Replacements in an antibody Fv against a HicA family toxin

The target was a bacterial HicA family toxin from a type II toxin-antitoxin system.

Target sequence: MTGMPVITSKIMIEFLSSLGFKQKRHKGSHKFFRHPDGRTTTVPDHKGEDLGRGITNKILKDAEVTINDFINWR

Starting Fv: VH: EVQLVQSGAEVKKPGSSVKVSCKASGYLSTNVRIHWVRQAPGQGLEWIGEIYVGSGNTKYNQKFKDRATLTVDKSTSTAYMELSSLRSEDTAVYYCARHDIMAPYFSLDVWGQGTLVTVSS VL: DIQMTQSPSSVSASVGDRVTITCKASQSIEDAYAWYQQKPGKSPKLLIYKADNLQSGVPSRFSDSGSGTDFTLTISSLQPEDFATYFCQQYRKRPVTFGGGTKVEIK

Predicted complex (target, then binder):
Amino acid sequence: MTGMPVITSKIMIEFLSSLGFKQKRHKGSHKFFRHPDGRTTTVPDHKGEDLGRGITNKILKDAEVTINDFINWR
Amino acid sequence: EVQLVQSGAEVKKPGSSVKVSCKASGYLSTNVRIHWVRQAPGQGLEWIGEIYVGSGNTKYNQKFKDRATLTVDKSTSTAYMELSSLRSEDTAVYYCARHDIMAPYFSLDVWGQGTLVTVSS
Amino acid sequence: DIQMTQSPSSVSASVGDRVTITCKASQSIEDAYAWYQQKPGKSPKLLIYKADNLQSGVPSRFSDSGSGTDFTLTISSLQPEDFATYFCQQYRKRPVTFGGGTKVEIK
């Protein structure tokens, strides 16, 4: 009942989609997302792998939301 | 229902500053941006800038970058817009408006009632 | 900056008429736009966000269409309470910009 939830690329993509980001292109294992208001981010999609904390923080910063916004969404 | 209530009308002299407040009823969520838009008499709408409540981060229309300052006080659920070096062409109604960043699309869905700022000698 | 050119600047119409307002962006904004209604002495009110999404409580006689650079707002059967000024707005890029407005007057 205790550990932080695992943050996979799938969960992050679901979160970005809930914020209104749309996948615009795919280059190799990286997916590019753009919000209609001009925000953009890139999510590495390495099947089944957890996102590193550095990448997670960058994606949240690009999306202009906080880790608490993500946690409250989940 | 969230409401945004703005401070009252002001009459200012050229060269002075004005600070307009915008208080949210209840709690101002950290996942909200407050936008500031003005409307000169008989004119259209002009965007001044926005502030993200959660981080304090701001974006400004380049036209106002050197004169406008947007702040937020989370403890009072109040956003502020300060405009310095006022000129007669700054005479306008100033609006605050809410943008819920958690919504999937951009919209200014709640507006304050507006604050008339008159700049005259 | 993306300019939003709105036309007509005003229109006089009778109750029951179909009214069409157009807005043209200086570059593609895809579907990143909204429409607002403003009655005299009041703040703007959101009508439509992201093409074809009516704000809650907005009558179904309001609709919009368009893509890329050209957009229209249609009032299918004008009612007395629709007397107002209407603005388009793009949010594709900062600064957020608005059309110049269309004043709808009831004959």

All structures and all effects on binding were computed predictions, not measurements.

The first candidate carried light Tyr91Gln in CDR-L3, with residues numbered sequentially along each chain. The tyrosine had rested against target Asp37. Predicted affinity was lower, and the starting design remained the reference. The complex could not be modelled reliably, so the glutamine's contacts were unknown. A flexible, polar amide may have been a poor substitute for the ring's largely nonpolar surface.

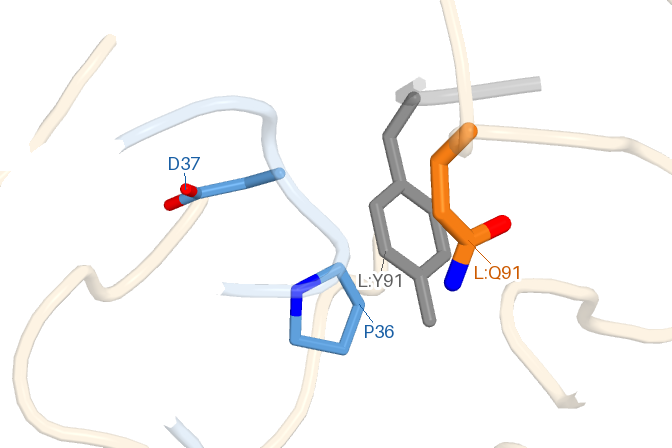
Light Tyr91Gln near target Pro36 and Asp37, with the old side chain gray, the new one orange and target residues blue. In every panel, a dashed line is a polar contact in that particular model; only those that persist from model to model count as bonds in the text.

Next came light Glu30Ile in CDR-L1, where the glutamate had formed a salt bridge with target Arg34. This candidate was predicted to bind more weakly than the reference and was dropped. Its placement on the target was uncertain. Isoleucine cannot pair with a positive charge, so losing the salt bridge was a plausible cause.

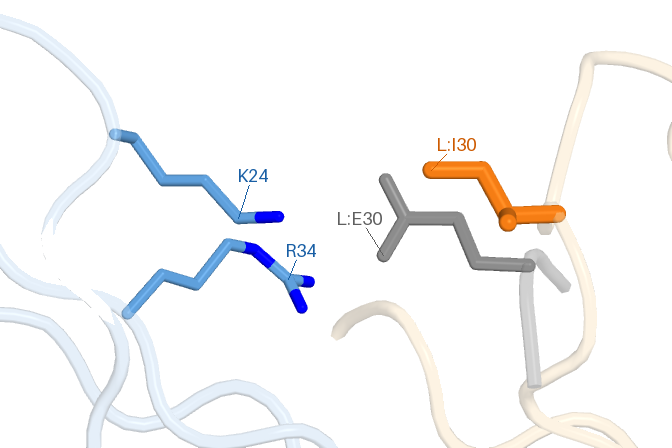
Light Glu30Ile with target Lys24 and Arg34.

The third candidate combined heavy Tyr52Phe with light Asp31Gly, Tyr91Phe and Arg92Leu. Heavy Tyr52, in CDR-H2, had hydrogen-bonded to target Asp69. Light Asp31 had grazed target Pro36, light Tyr91 had lain against target Asp37, and light Arg92 had sat near the similarly charged target Arg34. The result was a poorer predicted binder, and the reference stood. No dependable arrangement of the complex emerged. Every replacement removed a polar group, which may have outweighed any relief of repulsion between the arginines, but their effects could not be separated.

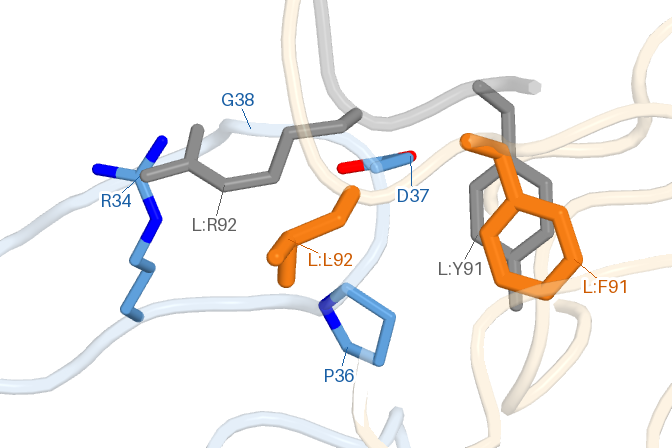
Light Arg92Leu and Tyr91Phe with target Arg34, Pro36, Asp37 and Gly38.

Heavy Tyr52Trp, Ile101Leu and Pro104Gly were then tried with light Asp31Asn. Apart from the hydrogen bond between heavy Tyr52 and target Asp69, the old contacts had been faint. In CDR-H3, Ile101 had brushed target Leu19 and Val65, and Pro104 had skimmed target Ser18, Leu19, Gly20 and His35. Light Asp31 had just reached target Pro36. Predicted affinity fell far below that of the reference, and nothing was kept. The new contacts could not be assigned. A bulkier ring or a loop loosened by glycine might have contributed.

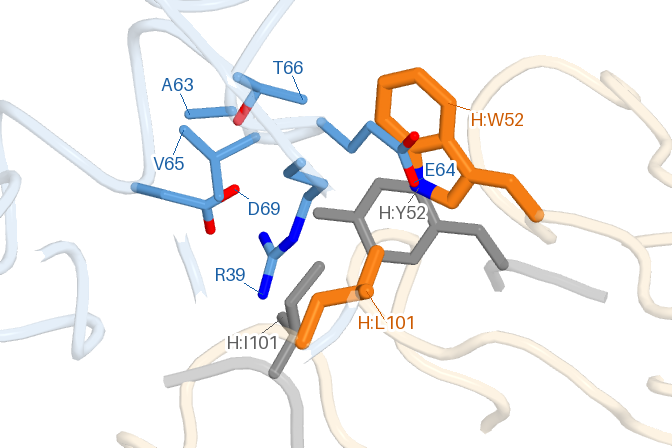
Heavy Tyr52Trp and Ile101Leu with target Arg39, Glu64, Val65 and Asp69.

The fifth candidate carried heavy Ser55Asn, at a CDR-H2 serine that had no stable contact with the target. It was predicted to bind more tightly and became the reference. The asparagine settled against target Thr66. Its longer side chain probably spanned a gap that serine could not, while remaining polar enough for the edge of the interface.

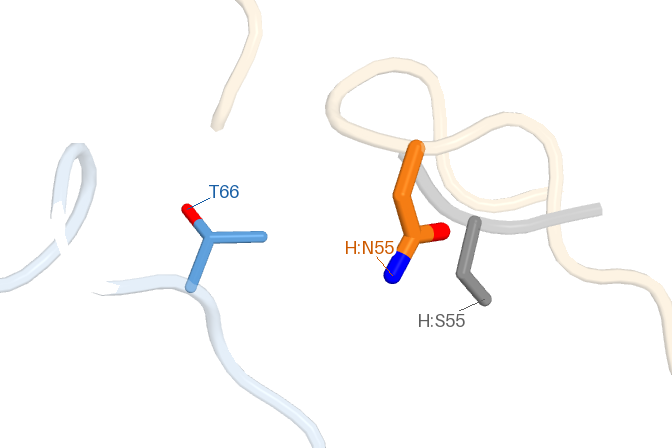
Heavy Ser55Asn with target Thr66.

On that background, heavy Pro104Val was combined with light Tyr91Leu, Arg92Gly and Arg94Lys. The proline had lightly touched target Ser18, Leu19, Gly20 and His35. In CDR-L3, Tyr91 had leaned on target Asp37, Arg94 had grazed it, and Arg92 had been near target Arg34. This was a much poorer predicted binder and was discarded. No trustworthy binding geometry was found. Removing a proline and adding a glycine could have made both CDR3 loops less ordered, although no single replacement could be blamed.

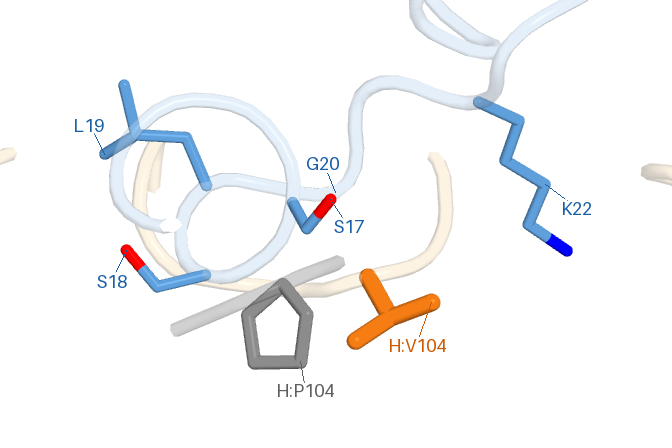
Heavy Pro104Val with target Ser17, Ser18, Leu19, Gly20 and Lys22.

The seventh candidate joined heavy Ser29Phe to light Ala32Glu, Tyr91Leu and Val96Leu. Heavy Ser29 in CDR-H1 and light Val96 in CDR-L3 had made no lasting target contact. Light Ala32, in CDR-L1, had sat against target Pro36, and light Tyr91 against target Asp37. Predicted affinity was higher, and all four replacements entered the reference.

Light Glu32 formed a salt bridge with target Arg34 and light Leu91 brushed target Pro36, while heavy Phe29 and light Leu96 found no consistent partner. The Fv also shifted on the target. Heavy Tyr52 gave up its bond to target Asp69 to lie against target Glu64 and hydrogen-bond to its backbone, and heavy His99 gained a hydrogen bond to target Asp37. Heavy Lys59 lost its salbridge to target Glu64, and heavy Met102 lost contact with target Trp73. The new charge pair was an appealing explanation, but it could not be separated from the other changes.

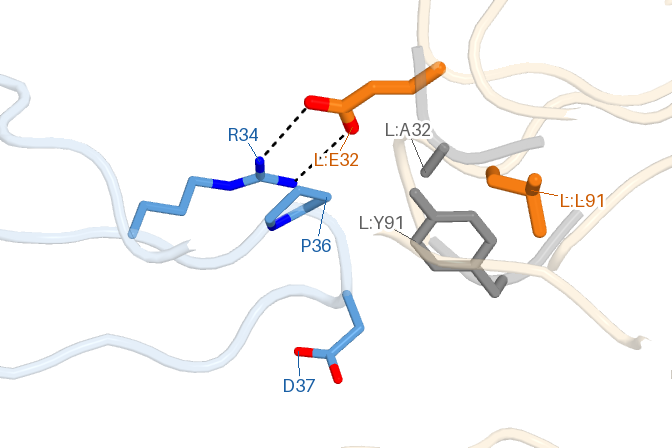
Light Ala32Glu and Tyr91Leu with target Arg34, Pro36 and Asp37.

Heavy Tyr52Leu, Met102Ile and Pro104Gly followed, together with light Arg92Tyr. Heavy Tyr52 had engaged target Glu64, heavy Met102 had nestled against target Leu19, Val65 and Asp69, and heavy Pro104 had skimmed the surface around target Leu19 and His35. Light Arg92 had hydrogen-bonded through its backbone to target Arg34, close to the positive charges of that residue and target Lys24. The candidate was predicted to bind far more weakly, leaving the reference in place. Its docking was too uncertain to interpret. Branching at heavy position 102 and flexibility at 104 may have disturbed the fit of CDR-H3.

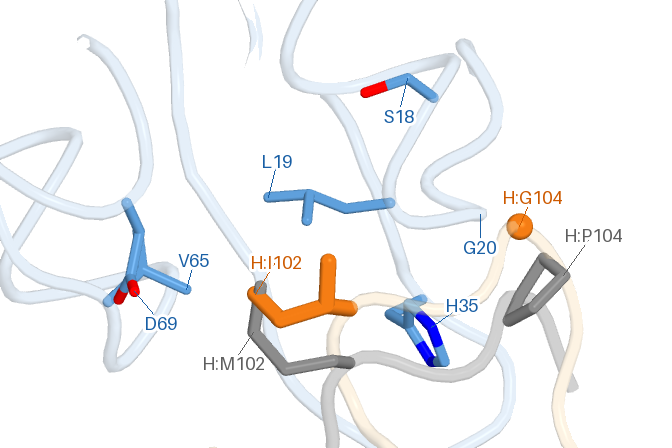
Heavy Met102Ile and Pro104Gly with target Leu19, His35, Val65 and Asp69.

The ninth candidate had one replacement, heavy Phe106Arg in CDR-H3. The phenyl ring had lain across target Pro36 and Asp37. Predicted affinity dropped sharply, and phenylalanine stayed. The Fv could not be placed with confidence. Although a nearby aspartate might seem to invite arginine, this target loop apparently favored a nonpolar packing surface over an opposite charge.

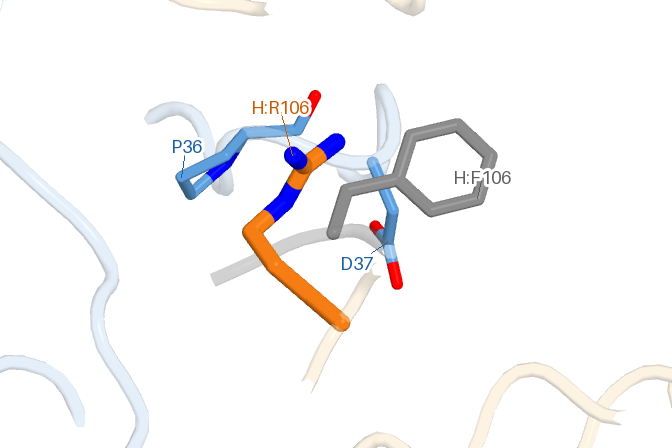
Heavy Phe106Arg laid onto the earlier design's pose, with target Pro36 and Asp37.

The tenth candidate carried heavy Asn31Tyr, Tyr52Lys, Tyr105Ser and Phe106Tyr. On the heavy chain, Asn31 in CDR-H1 had grazed target Glu64 and Asp69, Tyr52 had held target Glu64, Tyr105 had brushed target His35 and Pro36, and Phe106 had covered target Pro36 and Asp37. It was a far poorer predicted binder than the reference and was set aside.

Heavy Tyr31 packed against and hydrogen-bonded to target Asp69, heavy Lys52 made a salt bridge with target Glu64, and heavy Ser105 and Tyr106 kept their predecessors' contacts. Heavy Arg33 also gained a hydrogen bond to the backbone of target Asp37, and light Glu30 a salt bridge with target Lys24. These contacts did not explain the loss. One possibility was that stripping water from the added polar groups cost more than their bonds returned.

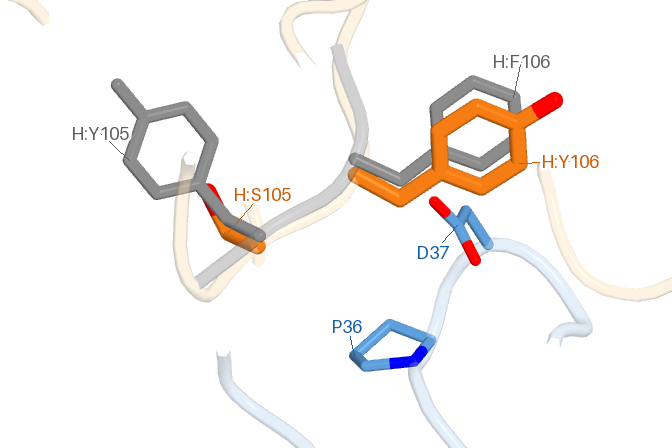
Heavy Phe106Tyr and Tyr105Ser with target Pro36 and Asp37.

Heavy Met102Leu was tested alone, at the CDR-H3 residue that had fitted against target Leu19, Val65 and Asp69. Binding was predicted to be weaker, so methionine was retained. Leucine only grazed target Leu19 and Val65 and no longer met target Asp69. Being hydrophobic seemed insufficient here, and the patch probably suited methionine's longer, unbranched chain.

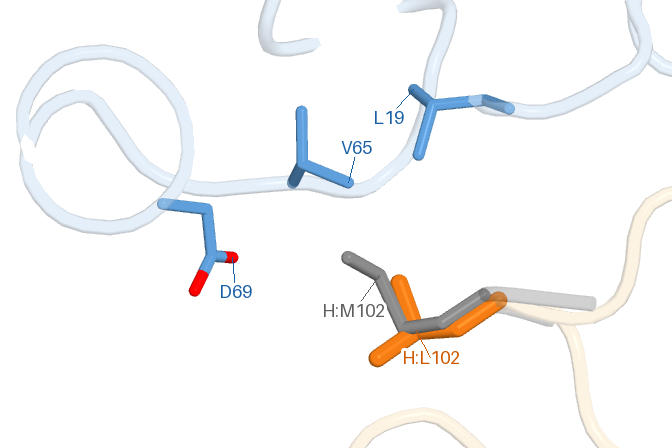
Heavy Met102Leu with target Leu19, Val65 and Asp69.

The twelfth candidate combined heavy Tyr52Asn and Tyr105Arg with light Arg92Ser and Arg94Tyr. Heavy Tyr52 had contacted target Glu64, and heavy Tyr105 had just reached target His35 and Pro36. The backbone of light Arg92 had bonded to target Arg34, and light Arg94 to the backbone of target Asp37. Predicted affinity was much lower, and the reference was unchanged.

Heavy Asn52 hydrogen-bonded to target Glu64, but heavy Arg105 made no stable contact, and light Ser92 only brushed target Pro36. Light Tyr94 lay against target Asp37 and bonded to its backbone, to which heavy Arg33 now bonded too. The contacts lost at heavy 105 and light 92 were possible causes, though neither replacement was isolated.

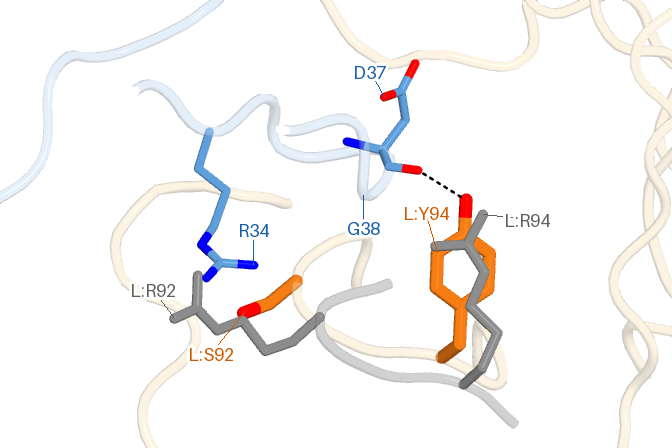
Light Arg94Tyr and Arg92Ser with target Arg34, Asp37 and Gly38.

Heavy Tyr52Asn then appeared by itself. The tyrosine had rested on target Glu64 and hydrogen-bonded to its backbone. This candidate was a better predicted binder and became the reference. The asparagine made its own hydrogen bond to target Glu64, suggesting that a compact amide donor suited this acidic residue better than a bulky ring. The preceding loss therefore probably came from the accompanying replacements or their combination with this one.

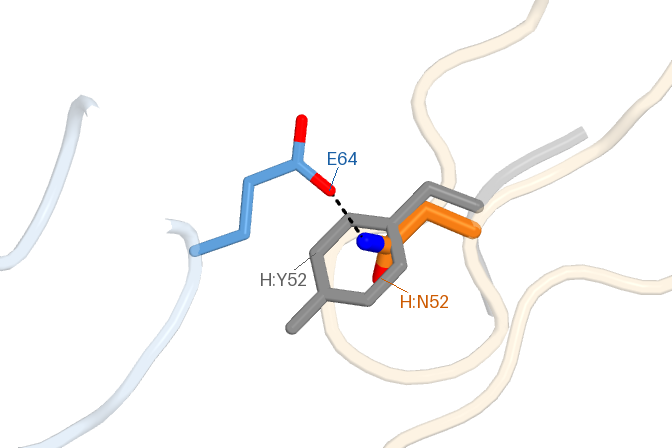
Heavy Tyr52Asn with target Glu64.

Light Arg94Tyr was likewise tried by itself, replacing the CDR-L3 arginine that had hydrogen-bonded to the backbone of target Asp37. The candidate was predicted to bind more weakly and was not kept. This time the tyrosine made only glancing contact with target Asp37. Arginine's reach and positive charge probably served better beside that acidic residue, while tyrosine's ability to bond seemed to depend on its neighbors.

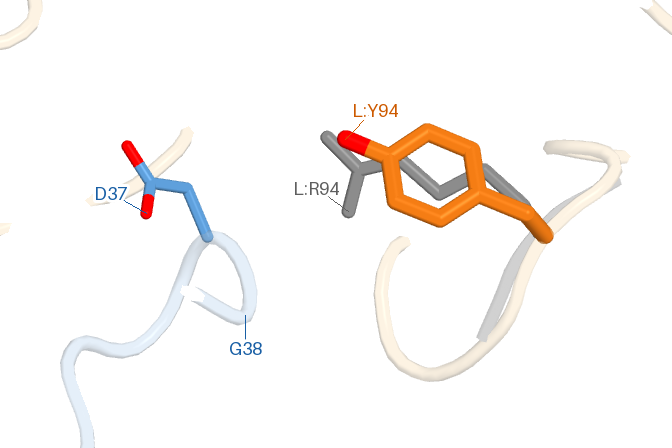
Light Arg94Tyr with target Asp37 and Gly38.

The fifteenth candidate carried heavy Ile101Trp in CDR-H3. The isoleucine had pressed against target Glu64 while its backbone hydrogen-bonded to target Arg39. Predicted affinity was far lower, and the reference held. No reliable complex was obtained. The large indole may have crowded this site and pulled the backbone away from its partner.

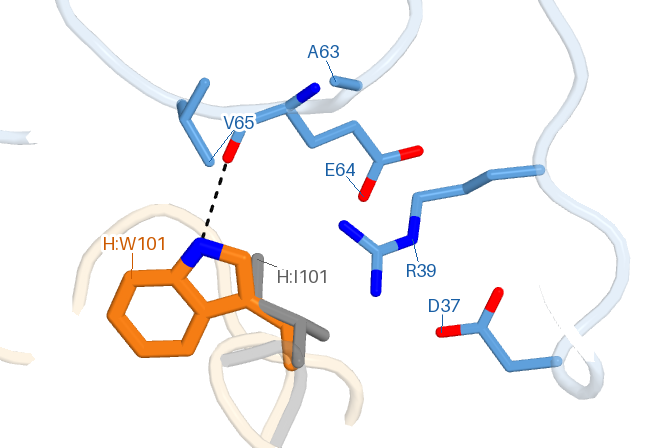
Heavy Ile101Trp with target Asp37, Arg39, Ala63, Glu64 and Val65.

Light Gln55Glu altered a CDR-L2 residue with no persistent target contact. Predicted affinity was essentially unchanged, and the reference kept glutamine. The glutamate did not engage the target either, so its charge was probably too distant to matter.

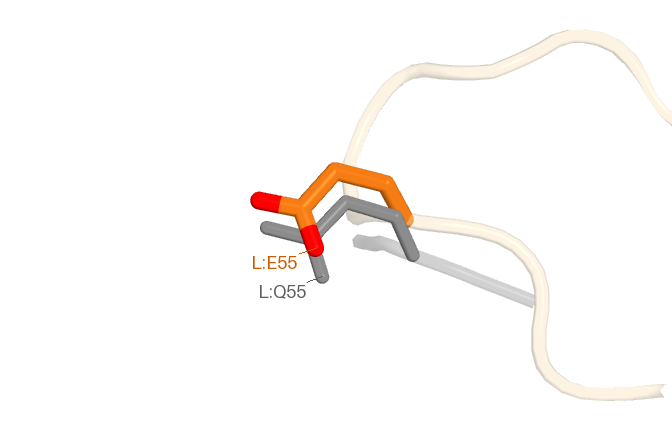
Light Gln55Glu, with no target residue close enough to be drawn.

The seventeenth candidate carried heavy Phe106Met, replacing the ring that had covered target Pro36 and Asp37. It was a poorer predicted binder and was not carried forward. Methionine touched the same target residues, so the contacts alone did not explain the difference. A flexible chain may have matched the proline less well than a flat, rigid ring, though better than charged arginine had.

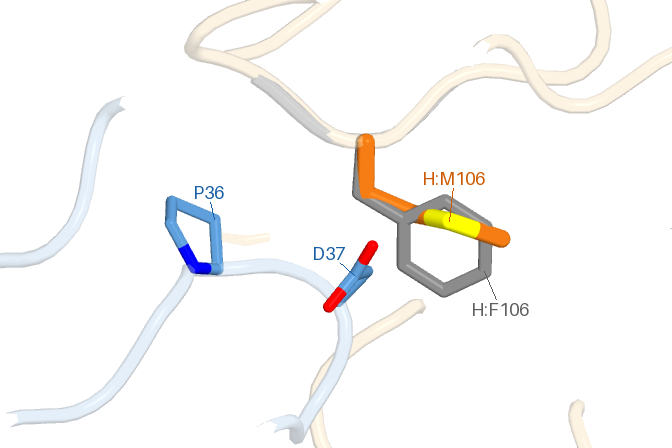
Heavy Phe106Met with target Pro36 and Asp37.

The best design overall was the thirteenth candidate, which carried heavy Ser29Phe, Tyr52Asn and Ser55Asn and light Ala32Glu, Tyr91Leu and Val96Leu. It was predicted to bind far more tightly than the starting Fv, and its interface was modelled with confidence.

Final Fv: VH: EVQLVQSGAEVKKPGSSVKVSCKASGYLFTNVRIHWVRQAPGQGLEWIGEINVGNGNTKYNQKFKDRATLTVDKSTSTAYMELSSLRSEDTAVYYCARHDIMAPYFSLDVWGQGTLVTVSS VL: DIQMTQSPSSVSASVGDRVTITCKASQSIEDEYAWYQQKPGKSPKLLIYKADNLQSGVPSRFSDSGSGTDFTLTISSLQPEDFATYFCQQLRKRPLTFGGGTKVEIK

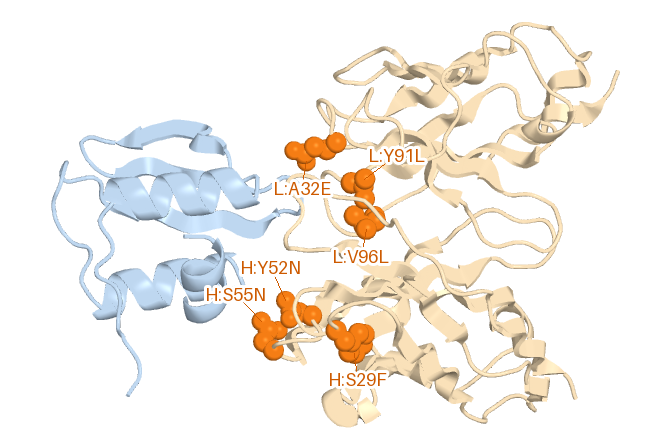
The whole final complex, with the target pale blue, the binder pale orange and side chains that differ from the start as orange spheres.

The predictions favored a closely fitted CDR-H3, with a nonpolar aromatic ring at heavy 106 over target Pro36 and Asp37, and a long, unbranched methionine at heavy 102 against target Leu19, Val65 and Asp69. Heavy 101 suited a moderately sized isoleucine beside target Glu64. Hydrogen bonds secured the loop, from heavy His99 to target Asp37 and from the backbones of heavy Ile101 and Ala103 to target Arg39 and His35, respectively.

Around that loop, they favored polar partners. Target Glu64 took a salt bridge from heavy Arg33 and a hydrogen bond from a small amide at heavy 52, while target Asp69 bonded to heavy Asn31. Target Arg34 paired with an acid at light 32 and the backbone of light Arg92, and the backbone of target Asp37 with light Arg94. Asparagine at heavy 55 and glutamate at light 30 were also preferred when tested, although neither was among the main final contacts. The predictions argued against charge or flexibility at heavy 106, branching at heavy 102, great bulk at heavy 101 and tyrosine at light 94, and against assuming that extra contacts meant a better binder.